# Refining a nanobody against an arachnid metalloendopeptidase

The starting design is a 125-residue nanobody (VHH) that rests all three of its binding loops, the CDRs, on a loop-rich, largely acidic face of an arachnid metalloendopeptidase.

Target sequence: MGIFEFGVFILCVCFSYASEEAYLGDLPLENPDLFGGDILGVEDAEDRNAVADKRMVWPGGIVPYVLDPGLIKTVNQAIMTNAMWLYGRDTCIKFVPRTDEKDYIRIFPGQGCYSHVGKTGGAQPVSLGMGCGYMGTVIHELGHAVGFFHEQNRSDRDDWLTIFWDNIKEGMADQFFKLKPEQNQLLTPFDYDSIMLYGSYTFSKDRSNLKTMVGRNNMLLKDVVRKYFMSKSDIIRFKKLYNCP

Starting nanobody: QVQLVESGGGSVQAGGSLRLSCAASGRTSIIYTMAWFRQAPGKERENVAVILRRSGKTYYAESVKGRFTISRDNAKNTVYLQMNSLKPEDTAVYYCAASKELVLENADESLYDYWGQGTQVTVSS

Computed backbone of the complex, before any changes:
């Protein structure tokens, strides 16, 4: 907890943390209740196997959506619109306003940032709460919704990443567990620029001093909030998953 | 899907205690939030307490803070409501609810996907 508020009026109110949550970068993506910090519905291995089944893609690449009225409190409308637009520009995936479709995403200002992976049937939540209103974060959560897990949880990630297990917050080691090969499609090689890759201080005991993961040659990994586009590999993977022309 | 069964309701004198249990069965792995709601005669159903299944983080309605404690036993897929210092105003049907979402400080019933049938709690003067 930051006790910064204490002595400065304009930045201070008792636990008024809207701007400080924005300062914390990726912390809204690091929910201790969720797989990988932001993924719903995959706590059991069988659930992750089901996501690997191609039935979990959105038919024709069409993703109906509803924006909760309260979302404007946490995500700028232009950011939401531009993030969705990038999927249609770079891939065949199109987010469209829902009319009466049974299967759709409901985008709302929940507690932190999170999504299911792929289509789950019915209304499915995509949370973009306080601190989630960054372009990279929105693209990232939509990436889950269309079918992608985190890059750092890839079955082959140990060829590319070093995990500093001793630097991870107590009880959070399972946030770094690999998917089994049958649980994810690797469609392209590992990509340090992927919008689905977390930064080097993810789930750290001490974010100022202790990295939890690095790339080859101690490469520092960029936070999701500092990314603005899908990487080339991300685009290729989305196109392959959806059989885009 | 998920079924919820409440137990532990009954009658008690003001100042007494009761412990409610809610056993979840079925595909419980999709449940992230468990909660207790209550409905007194002639009133709308209201949230009482909430617990996140994995972290154990909790939320309490102001009217029960300091008197009620929600807890869980994930091995048994069971949530408990320990109710102490009971008042006649606590008389209600108590419902267990579960959500496929993270829901903590939001009383909106529509965010809860599964509901038990309720258990009566009666607090006499």
């Amino acid at each position: 907890m930051g006790i910064f508020e204490f002595g400065v009026f304009i930045l201070c109110v008792c636990f008024s943390y809207a701007s400080e949550e924005a300062y914390l970068g990726d912390l809204p993506l690091e929910n201790p209740d969720l797989f990988g910090g932001d993924i719903l519905g995959v706590e059991d291995a069988e659930d992750r196997n089901a996501v690997a089944d191609k039935r979990m893609v959105w038919p024709g690449g069409i993703v109906p959506y509803v924006l909760d009225p309260g979302l404007i409190k946490t995500v700028n409308q232009a950011i939401m619109t531009n993030a969705m637009w990038l999927y249609g520009r770079d891939t065949c995936i199109k987010f469209v306003p829902r009319t009466d479709e049974k299967d759709y995403i409901r985008i709302f200002p929940g507690q932190g940032c999170y999504s299911h992976v792929g289509k789950t049937g019915g209304a499915q939540p995509v949370s973009l709460g306080m601190g989630c209103g960054y372009m990279g974060t929105v693209i990232h959560e939509l990436g889950h919704a269309v079918g992608f897990f985190h890059e750092q949880n890839r079955s082959d990630r140990d060829d590319w990443l070093t995990i500093f297990w001793d630097n991870i917050k107590e009880g959070m080691a399972d946030q770094f567990f690999k998917l089994k090969p049958e649980q994810n499609q690797l469609l392209t090689p590992f990509d340090y620029d992927s919008i689905m890759l977390y930064g080097s201080y993810t789930f750290s005991k001490d974010r100022s001093n202790l990295k939890t993961m690095v790339g080859r040659n101690n490469m520092l990994l960029k936070d999701v909030v500092r990314k603005y586009f899908m990487s080339k590999s991300d685009i290729i993977r989305f196109k392959k998953l959806y059989n885009c022309p | 899907q998920v079924q919820l069964v409440e137990s532990g309701g009954g009658s008690v004198q003001a100042g007494g205690s009761l412990r409610l249990s809610c056993a979840a069965s079925g595909r419980t792995s999709i449940i992230y939030t468990m909660a207790w709601f209550r409905q007194a005669p002639g009133k709308e159903r209201e949230n009482v307490a909430v617990i996140l299944r994995r972290s154990g983080k909790t939320y309490y309605a102001e009217s029960v803070k300091g008197r009620f404690t929600i807890s869980r036993d994930n091995a048994k897929n069971t949530v408990y409501l320990q109710m102490n210092s009971l008042k006649p105003e606590d008389t209600a049907v108590y419902y267990c609810a579960a959500s496929k979402e993270l829901v903590l400080e939001n009383a909106d019933e529509s965010l809860y996907d599964y509901w038990g049938q309720g258990t009566q709690v009666t607090v006499s003067s």

Residues are numbered sequentially along each chain, not by an antibody scheme. In CDR1, R27, S29 and Y32 meet the target loop running from L34 to D47. In CDR2, L52, R54 and S55 gather around target D33. In CDR3, E101 pairs with target R106, while L102 lies against target D33, L34 and Y114.

All structures and binding effects here are computed, not measured, and may be mistaken. Each candidate is built on the current lead and compared with it, beginning with the starting design.

## S55V

Binder S55 hydrogen-bonds to target D33 through both its backbone and its hydroxyl. With valine here, the candidate is expected to be a much weaker binder, and no reliable pose emerges. Valine has no hydroxyl, so it probably leaves the carboxylate short of a partner.

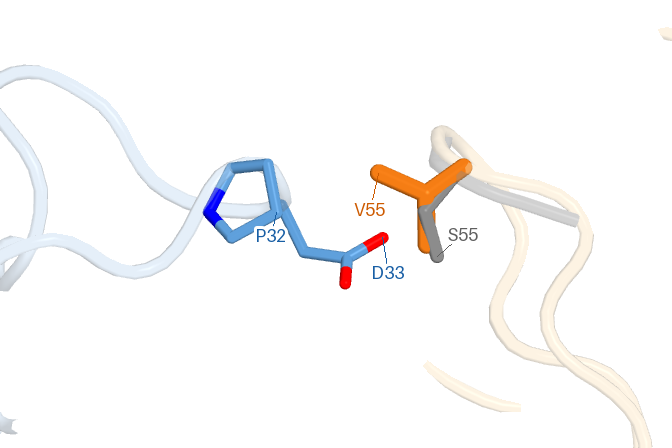
S55V overlaid on the earlier pose near target P32 and D33, with the old side chain gray, the new one orange and target residues blue. These views use one predicted model apiece and draw its polar contacts as dashes; a bond that most other predictions lack is treated as absent in the text.

## L52Y/E101R/L102G

Binder L52 touches target D33, E101 meets target R106 and P125, and L102 covers target D33, L34 and Y114. When all three change, the modelled interaction gets much weaker and the placement becomes uncertain. Arginine may repel target R106, and glycine gives up a hydrophobic side chain, but the individual effects cannot be separated.

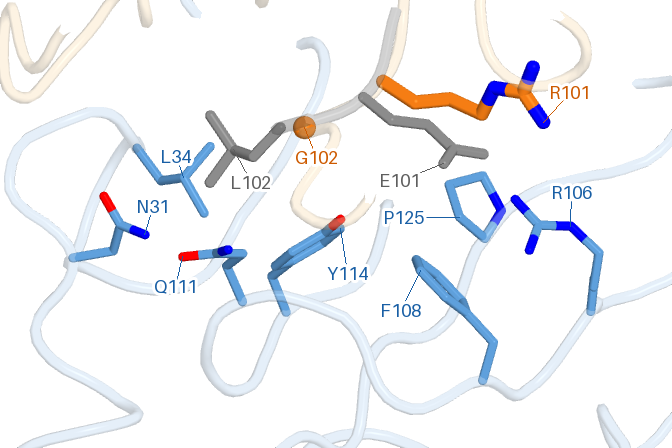
E101R and L102G overlaid on the earlier pose, with target L34, R106, Y114 and P125.

## R54T

Binder R54 forms salt bridges with target E43 and D174, leans on D33 and hydrogen-bonds to the P32 backbone. Threonine makes for a much weaker predicted binder, with no settled pose. It is short and neutral, so it presumably cannot span the acidic groups as arginine does.

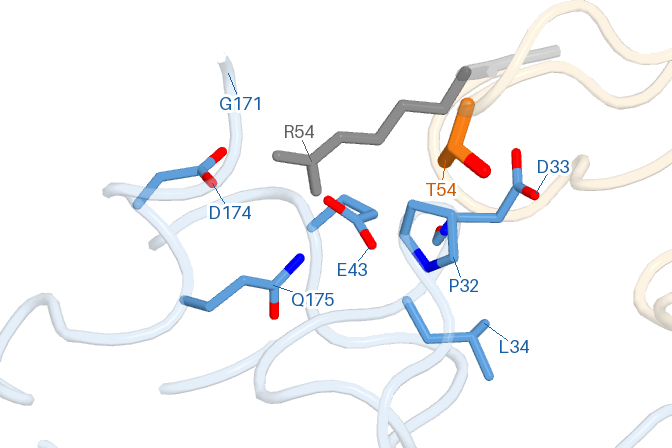
R54T overlaid on the earlier pose, with target P32, D33, E43 and D174.

## R27N

In CDR1, R27 makes a salt bridge with target D47. The modelled interaction becomes far weaker with asparagine, leaving no dependable contacts to inspect. The loss of both reach and positive charge beside an acidic loop is a plausible cause.

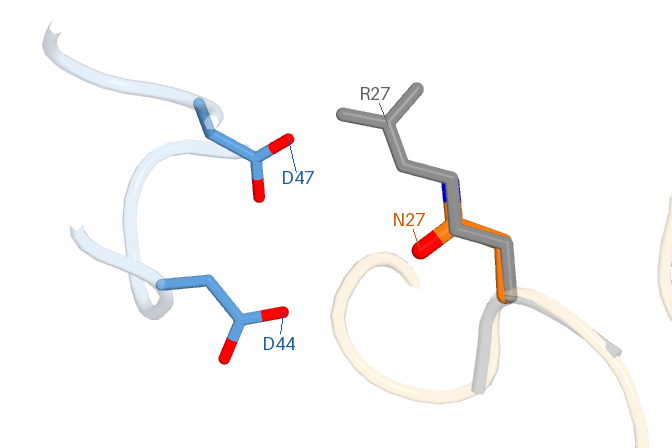
R27N overlaid on the earlier pose near target D44 and D47.

## R54M

Methionine offers a long, flexible substitute for the binder arginine that links target E43 and D174. This candidate is expected to bind much more weakly and cannot be placed with confidence. Taken with R54T, it suggests that length is not enough and that arginine's charged, hydrogen-bonding tip matters.

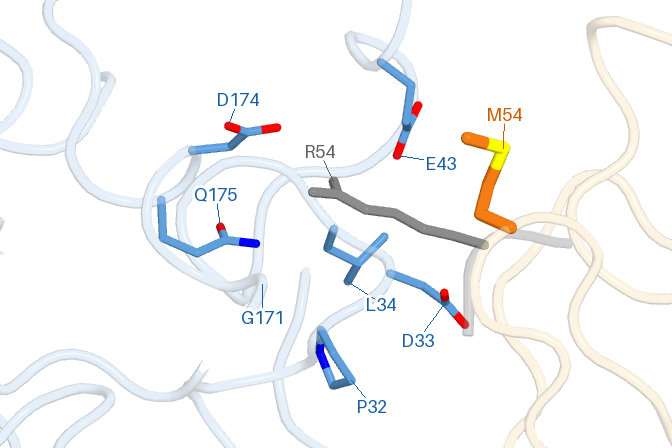
R54M among target P32, D33, E43 and D174.

## S55T

Threonine keeps the hydroxyl that binder S55 presents to target D33 and adds a methyl group. Predicted binding is weaker, though the drop is smaller than with valine, and the pose is unresolved. The hydroxyl may soften the loss, while a branched side chain seems awkward in this version of the loop.

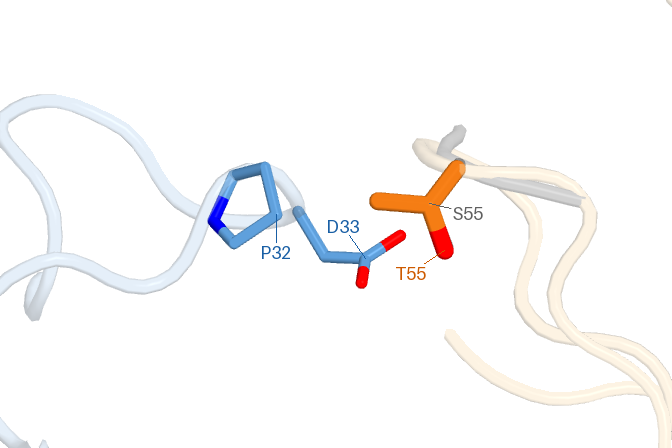
S55T overlaid on the earlier pose beside target P32 and D33.

## L102Q/L111A

Binder L102 sits against target D33, L34 and Y114, whereas binder L111 only grazes target R106. The double mutant is expected to be a weaker binder and finds no convincing orientation. Polar glutamine may suit the target's L34 and Y114 surface poorly, although L111A could also contribute.

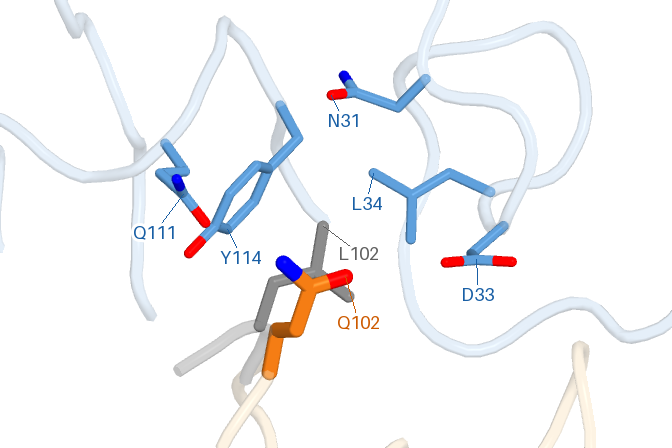
L102Q with target D33, L34 and Y114.

## S29H

The small hydroxyl side chain of binder S29 hydrogen-bonds to target D44. Histidine leaves the modelled interaction much weaker and its geometry unclear. The ring may be too bulky to reproduce serine's close approach. The starting design is still the current lead.

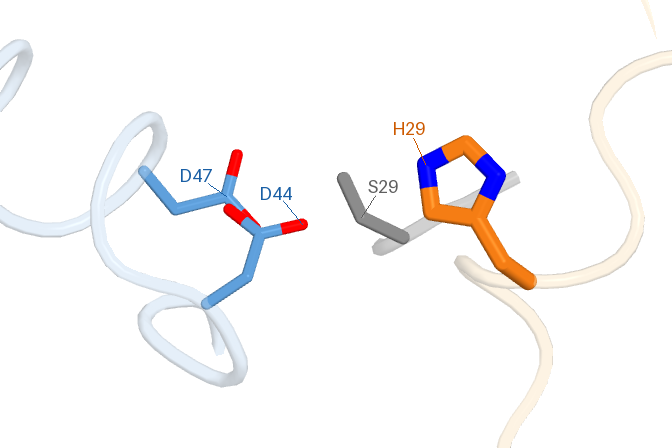
S29H near target D44 and D47.

## E101D

This mutation shortens binder E101, which pairs with target R106 and touches P125, by one methylene. The candidate is expected to be a stronger binder and becomes the current lead.

D101 keeps those contacts and now also lies against target Y114, forming a hydrogen bond with it. The nanobody shifts as well. CDR1 loses its polar links to target D47, D44 and G41, while binder R27 and I30 settle against target T120, with R27 bonding to its backbone. The shorter acid probably draws CDR3 into a closer fit, showing how a conservative mutation can rearrange contacts in another loop.

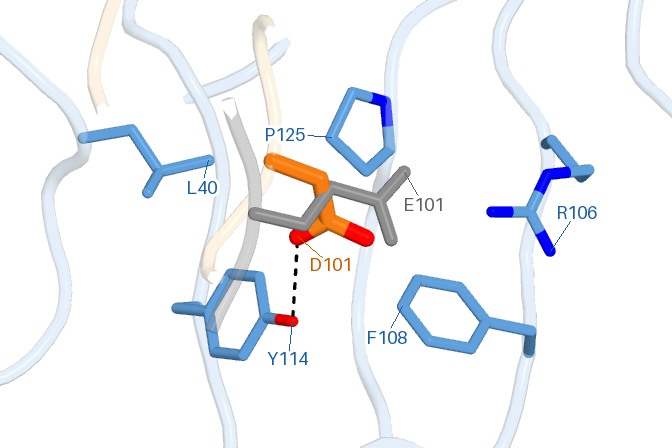
E101D with target R106, F108, Y114 and P125.

## D101E/A107S

Binder D101, in contact with target R106, Y114 and P125, returns to glutamate, and binder A107, which has no lasting target contact, becomes serine. The modelled interaction gets weaker, so the current lead keeps D101 and A107.

Position 101 loses target Y114, and CDR1 leaves target T120 for its original partners. S107 makes no lasting contact either, so the reversal points to the length of the acid as the likely cause.

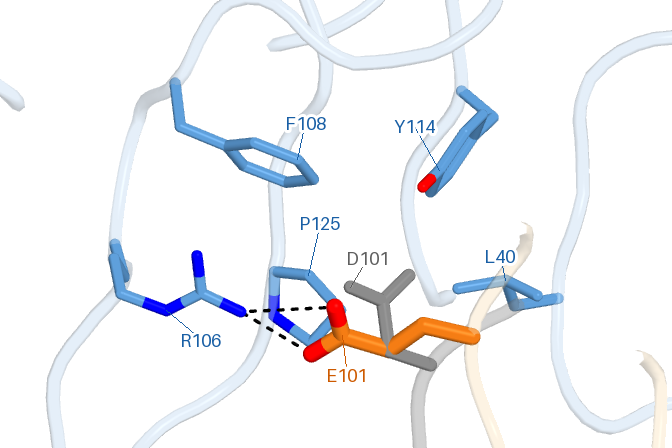
D101E with target R106, F108, Y114 and P125.

## G26S/S55T/K57R

Binder G26 has no regular partner on the target. Binder S55 and K57 both touch target D33, with a hydrogen bond and a salt bridge respectively. Together the mutations give a stronger predicted binder, and all three are carried forward.

T55 and R57 preserve those bonds to D33, S26 gains no stable contact, and binder Y32 now rests on target G41. These modest changes do not clearly explain the gain. S55T was unfavorable alone, so either the shifted pose accommodates it or its companions outweigh its cost.

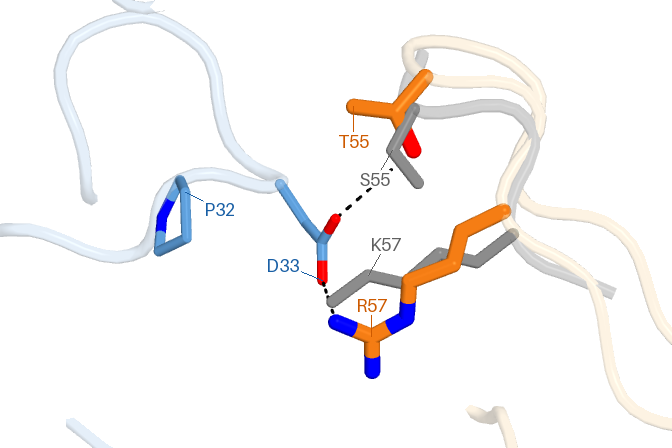
S55T and K57R beside target P32 and D33.

## D101G

In the current lead, D101 hydrogen-bonds to target Y114 and fits against Y114 and P125. With glycine, the modelled interaction gets much weaker.

G101 merely brushes target L40, Y114 and P125. The pose moves, and binder R27 loses its bond to target T120. New contacts, including a bond from the binder L102 backbone to target Y114, apparently cannot compensate. Aspartate's advantage over glutamate therefore seems to come from a specific fit and not simply from being smaller.

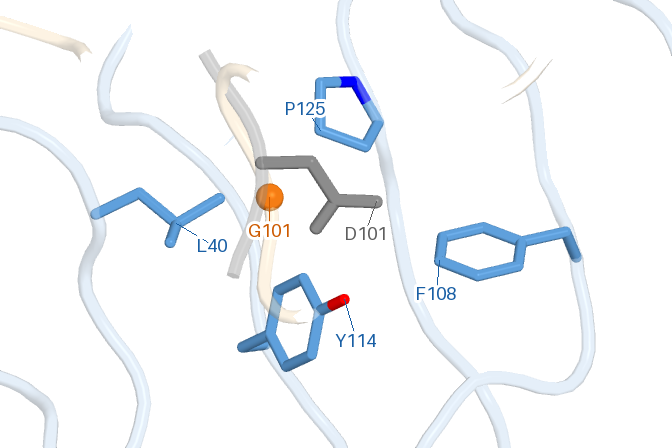
D101G with target L40, F108, Y114 and P125.

## Y32M/R57Y/K100N

Binder Y32 bonds to the target D33 backbone and covers L34, L40 and G41. Binder R57 pairs with target D33, and K100 hydrogen-bonds to target H116, T120, G121 and A123. Replacing all three is expected to give a much weaker binder.

M32 touches target L40 and E43 without a hydrogen bond, Y57 disengages, and N100 loses target T120 and G121. The missing polar contacts probably outweigh gains such as a salt bridge from binder R53 to target D47, though no single mutation can be blamed.

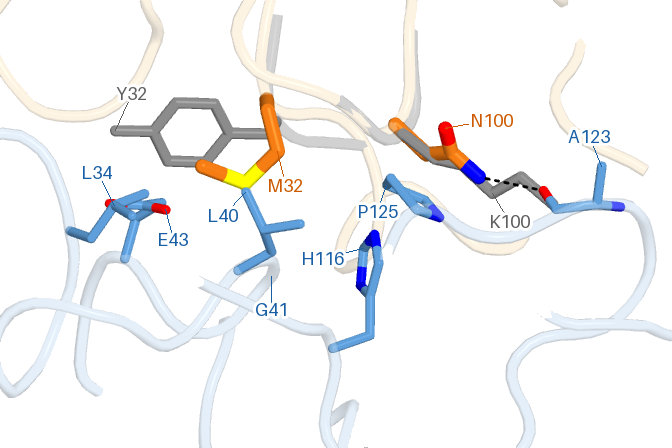
K100N and Y32M with target L40, E43, H116, A123 and P125.

## Y32Q/R53K

Binder Y32 lies across target L34, L40 and G41 and bonds to the D33 backbone, while binder R53 touches target V42. Here the modelled interaction gets stronger, and the candidate takes over as the current lead.

Q32 stays against target L40 and hydrogen-bonds to the G41 backbone. K53 forms a salt bridge with target E43, and binder L102 gains contact with target Y114. An amide suits exposed backbone and a lysine suits the acidic loop, so either mutation or both may be responsible.

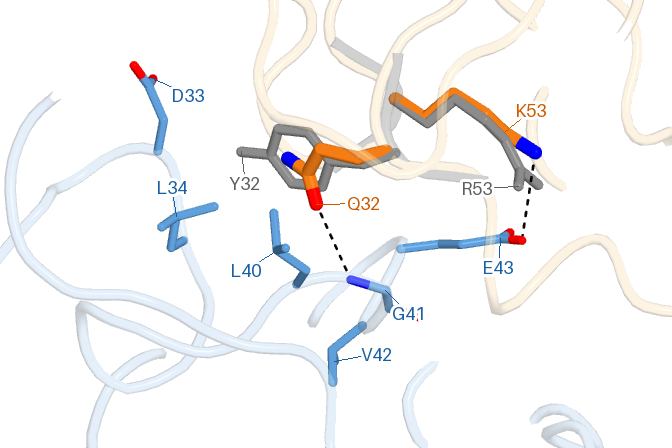
Y32Q and R53K with target L40, G41, V42 and E43.

## Q32L

Leucine is similar in size to binder Q32, which touches target L40 and bonds to the G41 backbone. The swap is expected to weaken binding greatly and yields no trustworthy pose. Glutamine and tyrosine can both donate a side-chain hydrogen bond, whereas leucine and methionine cannot, which suggests that packing alone is insufficient here.

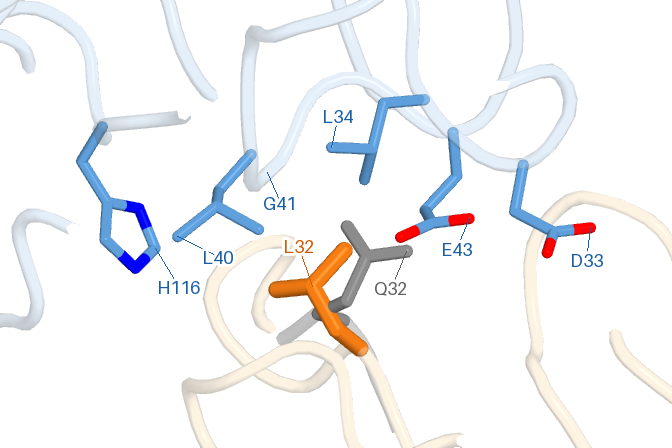
Q32L with target L34, L40, G41 and E43.

## Q32Y/L52R

Binder Q32, beside target L40 and G41, reverts to tyrosine, and binder L52, resting on target D33, becomes arginine. The candidate is expected to be a much weaker binder, and neither mutation is kept.

Y32 retains the bond to target G41, and R52 gains a salt bridge with target D33 and a hydrogen bond to Q111. Binder K100 loses its bond to target T120, but the contacts do not account for so large a drop. An added salt bridge does not guarantee a better prediction.

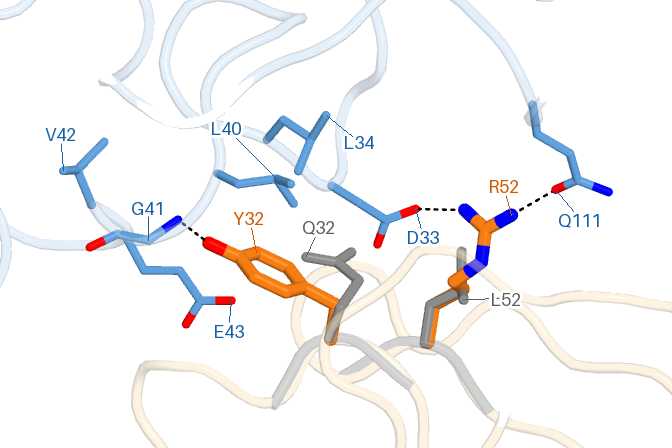
Q32Y and L52R, with the old binder overlaid on the new pose, near target D33, L40, G41 and Q111.

## The final design

The best design is the Y32Q/R53K candidate, which carries G26S/Y32Q/R53K/S55T/K57R/E101D relative to the start. It is expected to be a much stronger binder than the starting nanobody, and its interface is modelled with confidence.

Final nanobody: QVQLVESGGGSVQAGGSLRLSCAASSRTSIIQTMAWFRQAPGKERENVAVILKRTGRTYYAESVKGRFTISRDNAKNTVYLQMNSLKPEDTAVYYCAASKDLVLENADESLYDYWGQGTQVTVSS

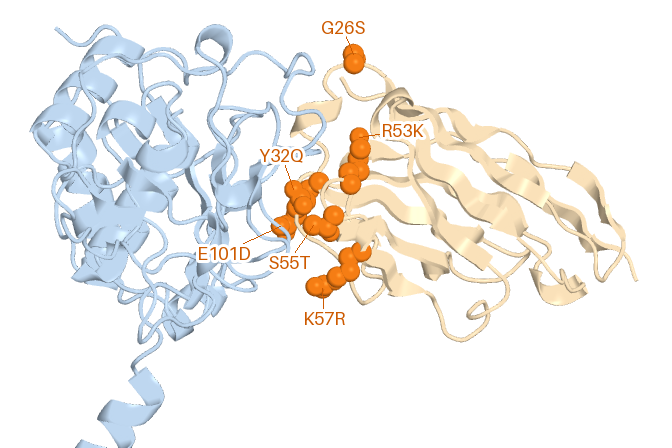
The final complex, with the target pale blue, the binder pale orange and side chains that differ from the start shown as orange spheres.

## What this target wants from a binder

In CDR2, the predictions favor positive charges and a hydroxyl facing the target's acids. K53 pairs with target E43, R54 with D174 and R57 with D33, while T55 hydrogen-bonds to D33 and L52 rests against it.

In CDR3, they favor a short acid at 101 against target Y114 and P125, the only gain traced to a single mutation. Beside it, K100 reaches the target stretch from T120 to A123, and hydrophobic L102 covers target L34 and Y114, although those binder positions were only changed alongside others.

In CDR1, they favor a hydrogen-bond donor at 32 that can also lie on target L40, a long basic residue at 27 and a small polar one at 29. In the final pose, R27 and S29 both engage target D53, and R27 and I30 meet target T120.

The predictions argue against neutral replacements for binder R27 or R54, a bulky ring at 29, purely hydrophobic side chains at 32 or 55, and lengthening or removing the acid at 101.